# Shaping a minibinder for a putative viral cytidylyltransferase

Our target is a putative cytidylyltransferase from Eneladusvirus BF, or possibly one domain of it. The site centres on two target strands, with hydrophobic side chains around them and charged helices and loops at the rim.

Target sequence: MMYGRMNPVHLGHGLLFDVCLSTMNQIPNSEIRIYMSTTVDSISNPIPHCFKMNMVQDYFPSIFPYIQQAQEGTLFGTLEKIDTEFDNLVLVCGEDRYEHFNNVLHKYNGTLYEFDELSVRTYGGPREYNKYSATNLRQAIRDNNYKEFCTFLPNRGEAMNEKYYEIISHFMGVNNY

We start from a 64-residue minibinder with three helices and one strand, which pairs with both target strands.

Starting design: SRRAERAALRGPGGPRWVIALFPPFSDSDNEPAFQRWLAIVNNDSLSLEERKAKAAEVEREAAQ

In silico complex, binder last:
Amino acid sequence: MMYGRMNPVHLGHGLLFDVCLSTMNQIPNSEIRIYMSTTVDSISNPIPHCFKMNMVQDYFPSIFPYIQQAQEGTLFGTLEKIDTEFDNLVLVCGEDRYEHFNNVLHKYNGTLYEFDELSVRTYGGPREYNKYSATNLRQAIRDNNYKEFCTFLPNRGEAMNEKYYEIISHFMGVNNY
Amino acid sequence: SRRAERAALRGPGGPRWVIALFPPFSDSDNEPAFQRWLAIVNNDSLSLEERKAKAAEVEREAAQ
């Protein structure tokens, strides 16, 4: 369920990536893993998955090495696999998911997995996260508002923004002439 | 045990931490699926295997 859909990736995800990087700097002997659960898209149409990966690489190069293909395809399957490799877990999620994930993860610690330490982190407040959404990014494209589209992404130059504006318009079926 | 297996794989640097991100539902398109998933994983009248299987079904359906 918890797909890393990134439909598409944007600065709101960038805030979560920053939490991951900051946490890795704080915790010795730690490793970041970003799980994308888009295997259905990869099986039936690899272009949408390749596009998502390319966009992460182009806009968020510092986090790209940590992107994982979720082989289990499910949250619990992925956590069971992680349990075989790691002692402790920090889950990073958005503010609106924090309480739910914190409750569910702790509920199953001791039955599906056995982490010694388990915590959930989110960034410093809903204001920064609520600024950005994939729905509003796609709405900017439907409104043919290139300037608004660019506000959702890091500054990597106009050629980059134009490239992905056209690509995302294409997959959405939007004719921006 | 799982702890013994992990200790055998662990290097000399002490306990290993994973910092995992499963990107959140940042748009409303997934909210109904997320609520169905929550209802399943919190339903203690289902067996553990039933909860895992039904939660996985919701995750696969939402992928389409």
């Amino acid at each position: 369920m918890m797909y890393g859909r990134m439909n598409p990736v944007h600065l709101g995800h960038g805030l979560l990536f920053d939490v991951c990087l900051s946490t890795m700097n704080q915790i010795p002997n730690s490793e970041i893993r970003i799980y994308m659960s888009t295997t259905v898209d990869s099986i039936s149409n690899p272009i949408p998955h390749c596009f998502k990966m390319n966009m992460v690489q182009d806009y968020f190069p510092s986090i790209f090495p940590y992107i994982q293909q979720a082989q289990e395809g499910t949250l619990f399957g992925t956590l069971e696999k992680i349990d075989t490799e790691f002692d402790n877990l920090v889950l990073v999620c958005g503010e609106d998911r924090y309480e739910h994930f914190n409750n569910v993860l702790h509920k199953y610690n001791g039955t599906l997995y056995e982490f010694d330490e388990l915590s959930v982190r989110t960034y410093g407040g809903p204001r920064e996260y609520n600024k950005y959404s994939a729905t509003n990014l796609r709405q900017a494209i439907r409104d043919n508002n290139y300037k608004e589209f660019c506000t959702f992404l890091p500054n990597r130059g106009e050629a980059m923004n134009e490239k992905y504006y056209e690509i995302i318009s294409h997959f959405m079926g939007v004719n921006n002439y | 045990s799982r702890r013994a297996e992990r200790a055998a794989l662990r290097g000399p640097g002490g306990p290993r931490w994973v910092i995992a991100l499963f990107p959140p539902f940042s748009d409303s398109d997934n909210e109904p699926a997320f609520q169905r998933w929550l209802a399943i994983v919190n339903n203690d009248s289902l067996s553990l295997e039933e909860r895992k299987a039904k939660a996985a079904e919701v995750e696969r359906e939402a992928a389409q």

Everything we say here about structures and binding comes from computation, not measurement. Each trial is compared with the working design, the best so far. Mutations are always in the binder.

## Trial 1: D44G, E59K, E61R

We begin with D44G, E59K and E61R, and computed binding goes down. Binder D44 loses its salt bridge to target K107. In the third helix, E59 lies against target M1 and T74 and hydrogen-bonds to the L75 backbone, while lysine finds no lasting partner. Position 61 has none either way. The lost contacts plausibly explain the drop, and we keep the starting design.

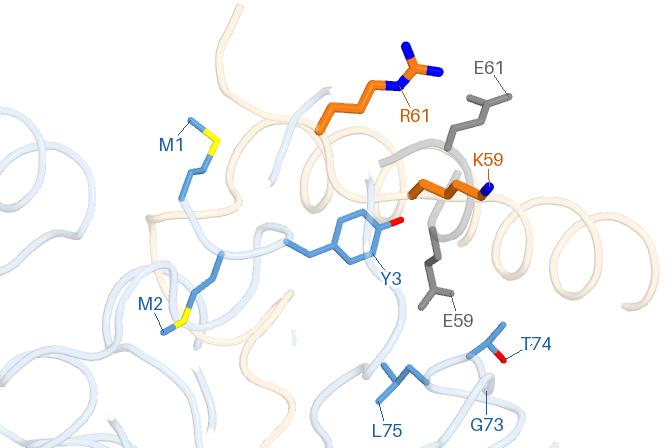
E59K and E61R near target M1, T74 and L75, with old side chains gray, new ones orange and target residues blue. Each close-up shows one of several predicted models, with close polar atoms joined by dashes; a bond that most other predictions lack is treated as absent in the text.

## Trial 2: R6K, W17V, V18A, S26E

Together, R6K, W17V, V18A and S26E are predicted to be helpful. Lysine preserves the salt bridge to target D83, though not to D87. The smaller strand residues touch less of the target but retain their backbone pairing. In the following loop, glutamate replaces an unengaged serine, reaching target L16 and C93 and hydrogen-bonding to the G94 backbone. That foothold may contribute, though it is not tested alone. All four mutations enter the working design.

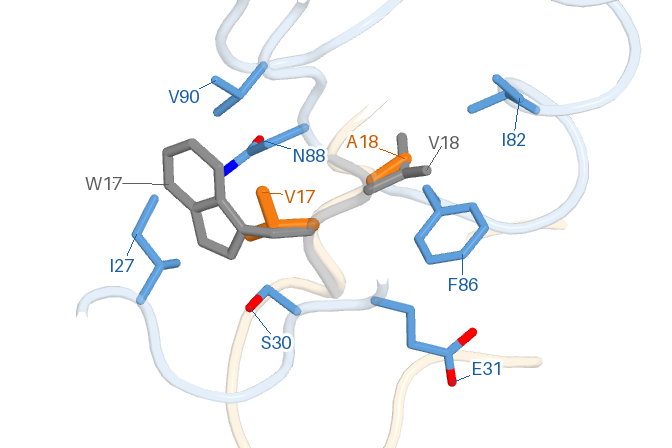
W17V and V18A beside target I27, S30, F86 and N88.

## Trial 3: F25E, E26K, D27L, L48T

With F25E, E26K, D27L and L48T, computed binding holds level. The binder loop trades partners, leaving target F101, L16 and C93 and meeting R5 and M2. Threonine 48 still rests on target Y108 and L112. Gains may offset losses, and we carry nothing forward.

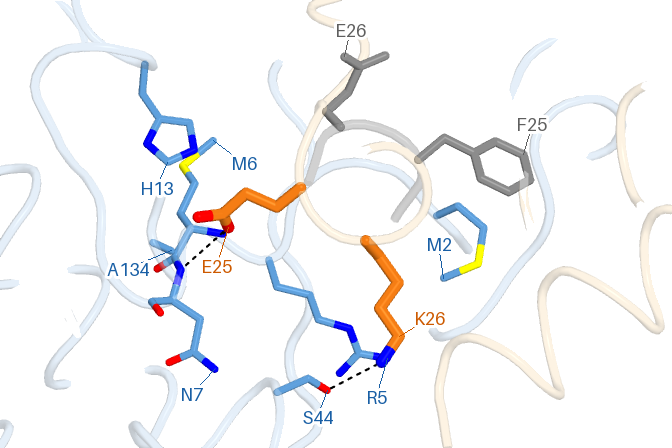
E26K and F25E near target R5 and A134, with the old binder overlaid on the new pose.

## Trial 4: V17W, A20L, F25P

The combination V17W, A20L and F25P is predicted to be harmless, without benefit. Tryptophan regains target V90 and E117, and leucine reaches Y35, I82 and L91. Proline, which has no backbone NH, loses the hydrogen bond to target R97, and binder L21 stops pairing with target Y35. Extra packing may be balanced by these lost bonds. The working design stays.

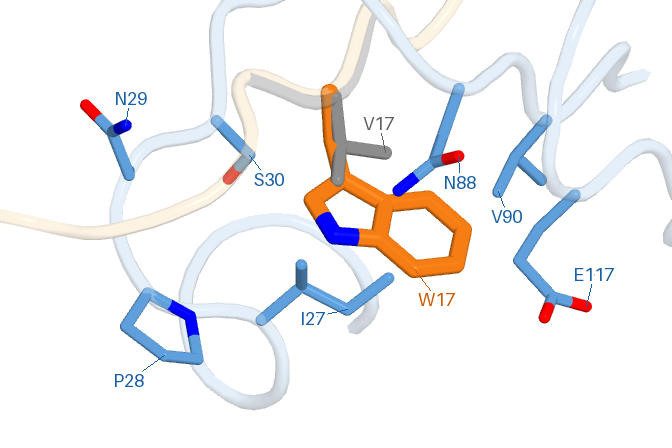
V17W among target I27, S30, N88, V90 and E117.

## Trial 5: A20L, F25L, L48V

Next come A20L, F25L and L48V, and computed binding goes up. Where alanine 20 offers only backbone pairing, leucine adds contact with target Y35, I82, L89 and L91, a good match for a hydrophobic side chain. Leucine 25 touches target L75 and F101 and, unlike proline, keeps the backbone bond to R97, which may explain the contrast with trial 4. Valine 48 exchanges target Y108 for T111. We adopt all three.

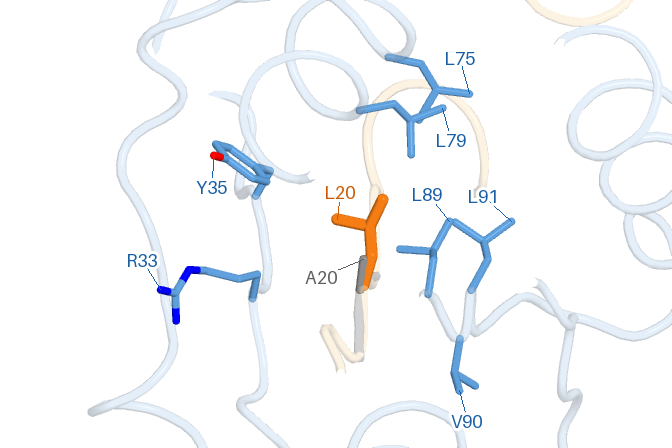
A20L against target R33, Y35, L89 and L91.

## Trial 6: R3E, F22V, D29E

R3E, F22V and D29E are predicted to be tolerated, with no net change. Neither glutamate holds a partner, so bonds to target E114, T135 and R138 disappear. Valine 22 leaves target Y35, T74 and L75 for L91 and F101, and pairs with the V92 backbone, perhaps in compensation. We keep none of them.

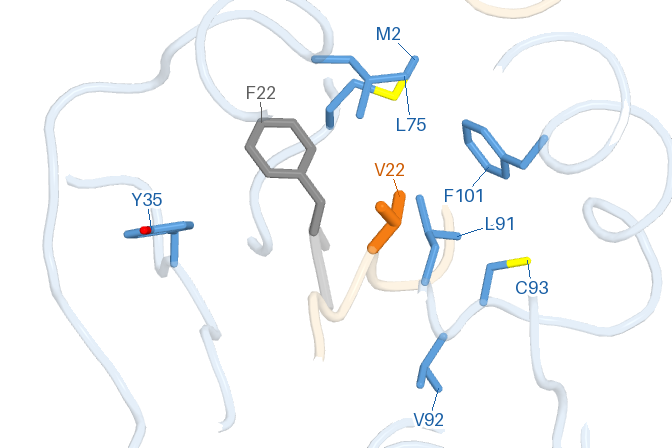
F22V with target Y35, L75, L91, V92 and F101.

## Trial 7: G13D, D29Q, A62G

For G13D, D29Q and A62G, the predicted effect is neutral. Binder positions 13 and 62 have little or no contact before or after. Glutamine 29 keeps a hydrogen bond to target T135 but gives up the R138 salt bridge, again suggesting that this bridge is dispensable. The working design is unchanged.

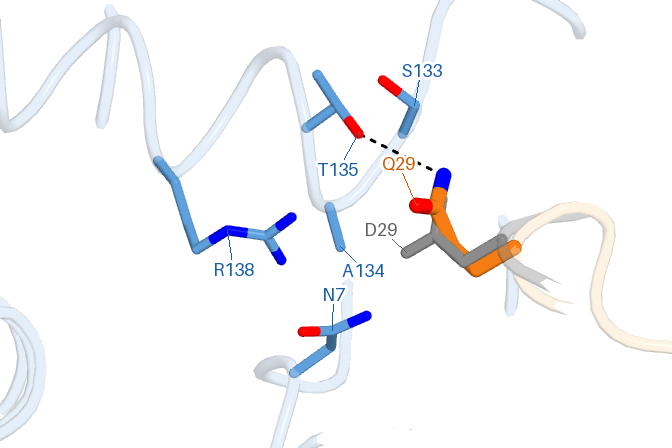
D29Q beside target A134, T135 and R138.

## Trial 8: P15A, R16T, F22Y

The set P15A, R16T and F22Y is predicted to be advantageous. Just before the strand, alanine settles against target N29 and S30. Threonine gives up arginine's salt bridge to target D87 but adds backbone pairing with N29. Just after the strand, tyrosine keeps phenylalanine's packing and adds a hydrogen bond to the target L75 backbone, presumably through its hydroxyl. Either end could supply the gain, and all three mutations join the working design.

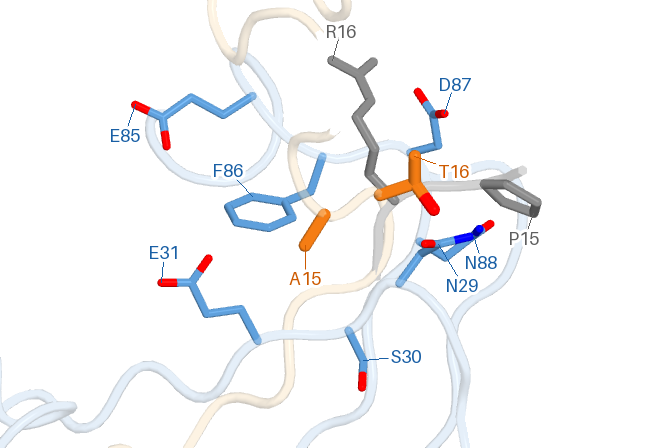
R16T and P15A near target N29, S30, D87 and N88.

## Trial 9: V17H, I19H, D29T

V17H, I19H and D29T are expected to hurt. Both histidines keep the strand pairing and even add hydrogen bonds, to target N88 and S30. But binder I19 sits among target C20, M24 and I32, where burying a polar ring is probably costly. Threonine 29 also loses aspartate's bonds to target A134 and T135. We discard the set.

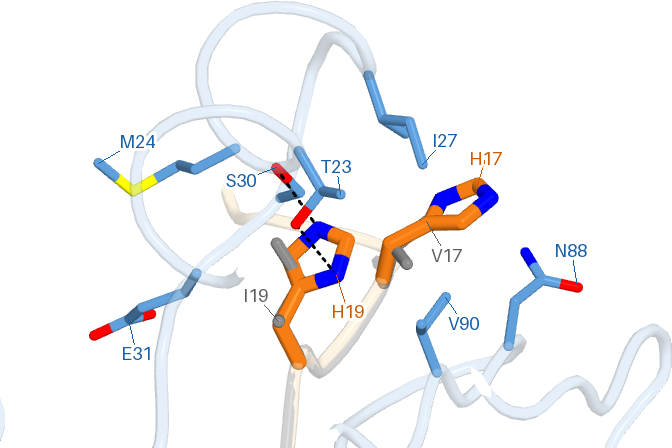
I19H and V17H among target T23, M24, I27, S30 and N88.

## Trial 10: T16Q, V17E, A18V, Y22T

With T16Q, V17E, A18V and Y22T, computed binding goes down sharply. Backbone pairing survives at binder positions 16 to 18, and valine 18 gains packing. However, glutamate 17 puts a charge beside hydrophobic target I27 and V90, while threonine 22 only grazes Y35 and L75 and loses tyrosine's hydrogen bond. Either could be responsible, and the working design stands.

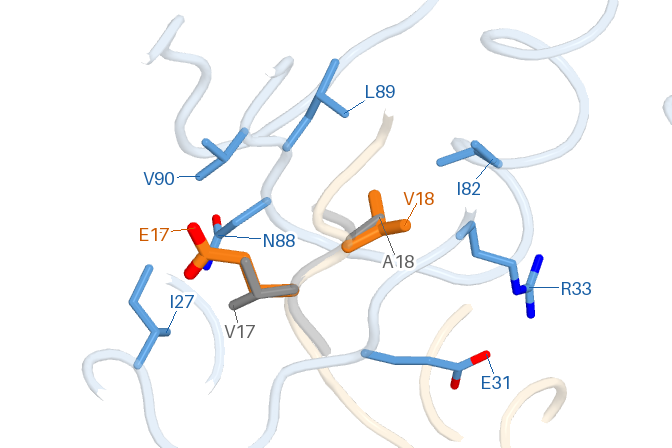
V17E and A18V beside target I27, R33, I82 and V90.

## Trial 11: R3K, E26P, F34N

For R3K, E26P and F34N, the predicted effect is negative. Lysine retains the salt bridge to target D116. Proline 26 loses glutamate's hold on target L16, C93, G94 and R97, and neighbouring binder L25 loses its contacts too. In the second helix, asparagine lacks phenylalanine's packing against target H100 and F101. A dislodged loop is a plausible cause, and we leave these behind.

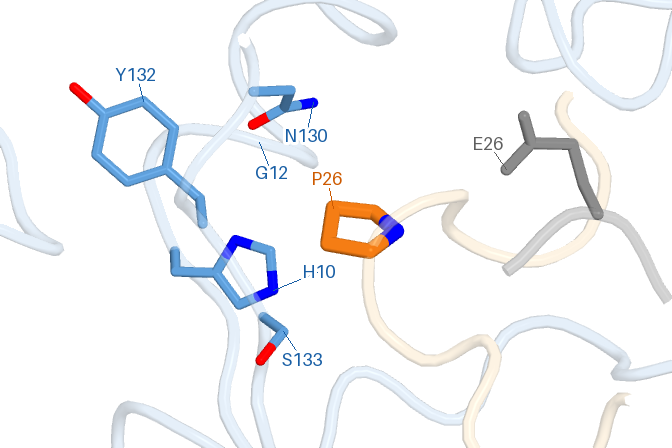
E26P near target H10, Y132 and S133, with the old binder superposed on the new pose.

## Trial 12: I19A, L20I, F34Y

Taken together, I19A, L20I and F34Y are predicted to be harmful. Look at the partners: alanine 19 now pairs with target V90 and V92, as binder L20 did, and isoleucine 20 takes over those of binder L21. The strand has slipped by one residue, perhaps because alanine cannot fill the space isoleucine 19 occupies. Tyrosine 34 retains only target R97. We keep the working design.

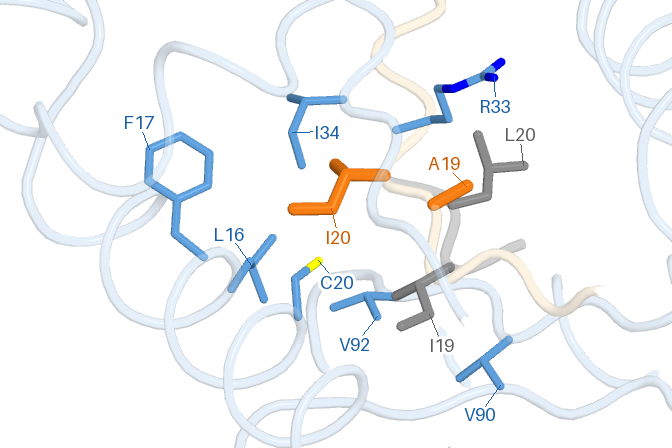
L20I and I19A with target L16, F17, I34, V90 and V92.

## Trial 13: R3M, T16I, L38W

R3M, T16I and L38W leave computed binding about where it is. Methionine drops the salt bridge to target D116. Isoleucine 16 preserves threonine's backbone bonds, suggesting that the main chain matters most there. Tryptophan 38, for all its bulk, meets only target H100, just as leucine does. None is adopted.

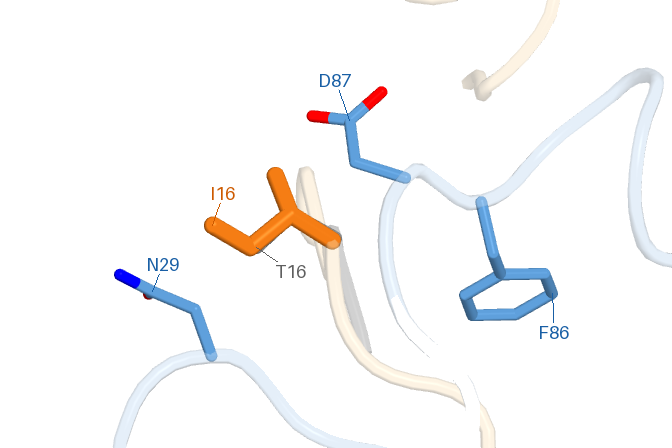
T16I next to target N29, F86 and D87.

## Trial 14: R3G, Y22G, R51Y

The mutations R3G, Y22G and R51Y are predicted to be severely damaging. Glycine 3 loses the bridge to target D116, a loss tolerated in trial 13. Tyrosine 51 swaps a hydrogen bond to target Y108 for packing on F76, Y108 and L112. Glycine 22 pairs with target V92 but has no side chain for Y35 and L75, and binder L21 and L25 lose contacts as well. Position 22 is the likeliest culprit, though it is not isolated. We reject all three.

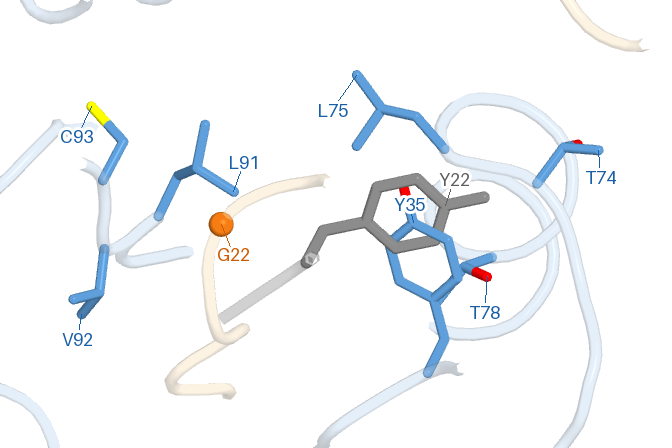
Y22G with target Y35, T74, L75 and V92.

## Trial 15: A18V, Y22R, D29S, A56L

A18V, Y22R, D29S and A56L are expected to hurt a great deal. The binder shifts, and valine 18 occupies the usual place of binder I19, against target C20, T23 and I32. Arginine 22 leaves tyrosine's site for target N7 and M36, and serine 29 loses the bonds to A134 and T135. Leucine 56 gains packing on target T74, apparently too little to offset a displaced strand. The working design stays.

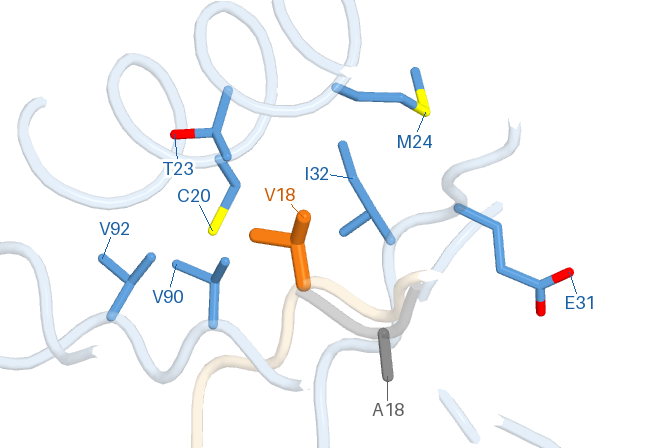
A18V among target C20, T23, I32 and V90.

## Trial 16: K6L, E26T, F34A

With K6L, E26T and F34A, computed binding is essentially unchanged. Leucine loses the salt bridge to target D83 and leans on T84. Threonine 26 keeps contact with target C93 and F101, while alanine 34 sheds nearly all of phenylalanine's packing. So neither that ring nor the charge at 26 seems essential, which points suspicion at the proline in trial 11. We adopt none.

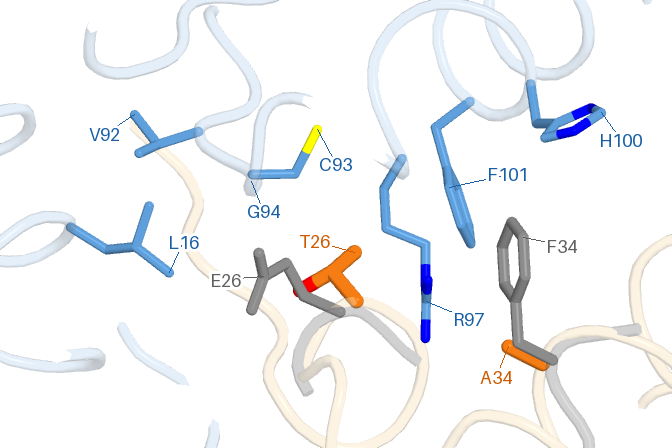
E26T and F34A near target C93, R97, H100 and F101.

## The final design and what the target wants

The best design overall comes from trial 8, and its computed binding is far above the start's, with a confidently predicted interface. It carries R6K, P15A, R16T, W17V, V18A, A20L, F22Y, F25L, S26E and L48V.

Final design: SRRAEKAALRGPGGATVAILLYPPLEDSDNEPAFQRWLAIVNNDSLSVEERKAKAAEVEREAAQ

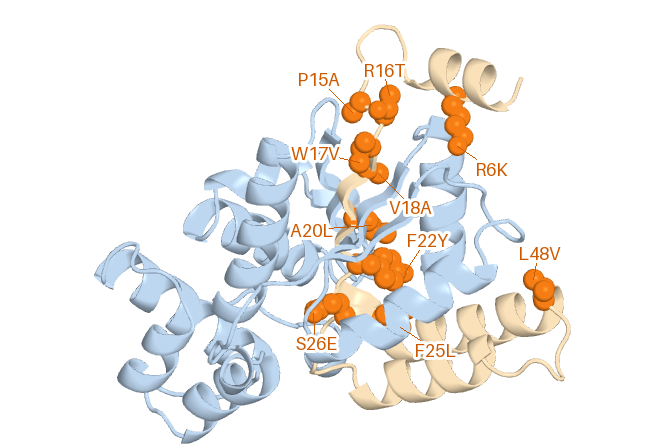
The final complex, with the target pale blue, the binder pale orange and side chains that differ from the start as orange spheres.

The predictions favor a binder strand held in register between target residues 29 to 35 and 87 to 92. Small V17 and A18 suffice at its start, while binder I19, L20 and L21 supply the hydrophobic bulk. Binder position 22 does best as tyrosine, against target Y35 and L75. Phenylalanine and valine appear workable there, but every set containing threonine, glycine or arginine at 22 fares far worse.

In the following binder loop, the predictions favor leucine at 25, with its backbone bonded to target R97, and a residue at 26 that stays against target C93 and F101. The salt bridges from binder positions 3, 6 and 29 look negotiable, while D44 and E59 are safer kept.

Since the mutations come in groups, these remain inferences. They suggest avoiding polar or charged side chains at binder positions 17 and 19, proline at 26, and size changes that let the strand slip out of register.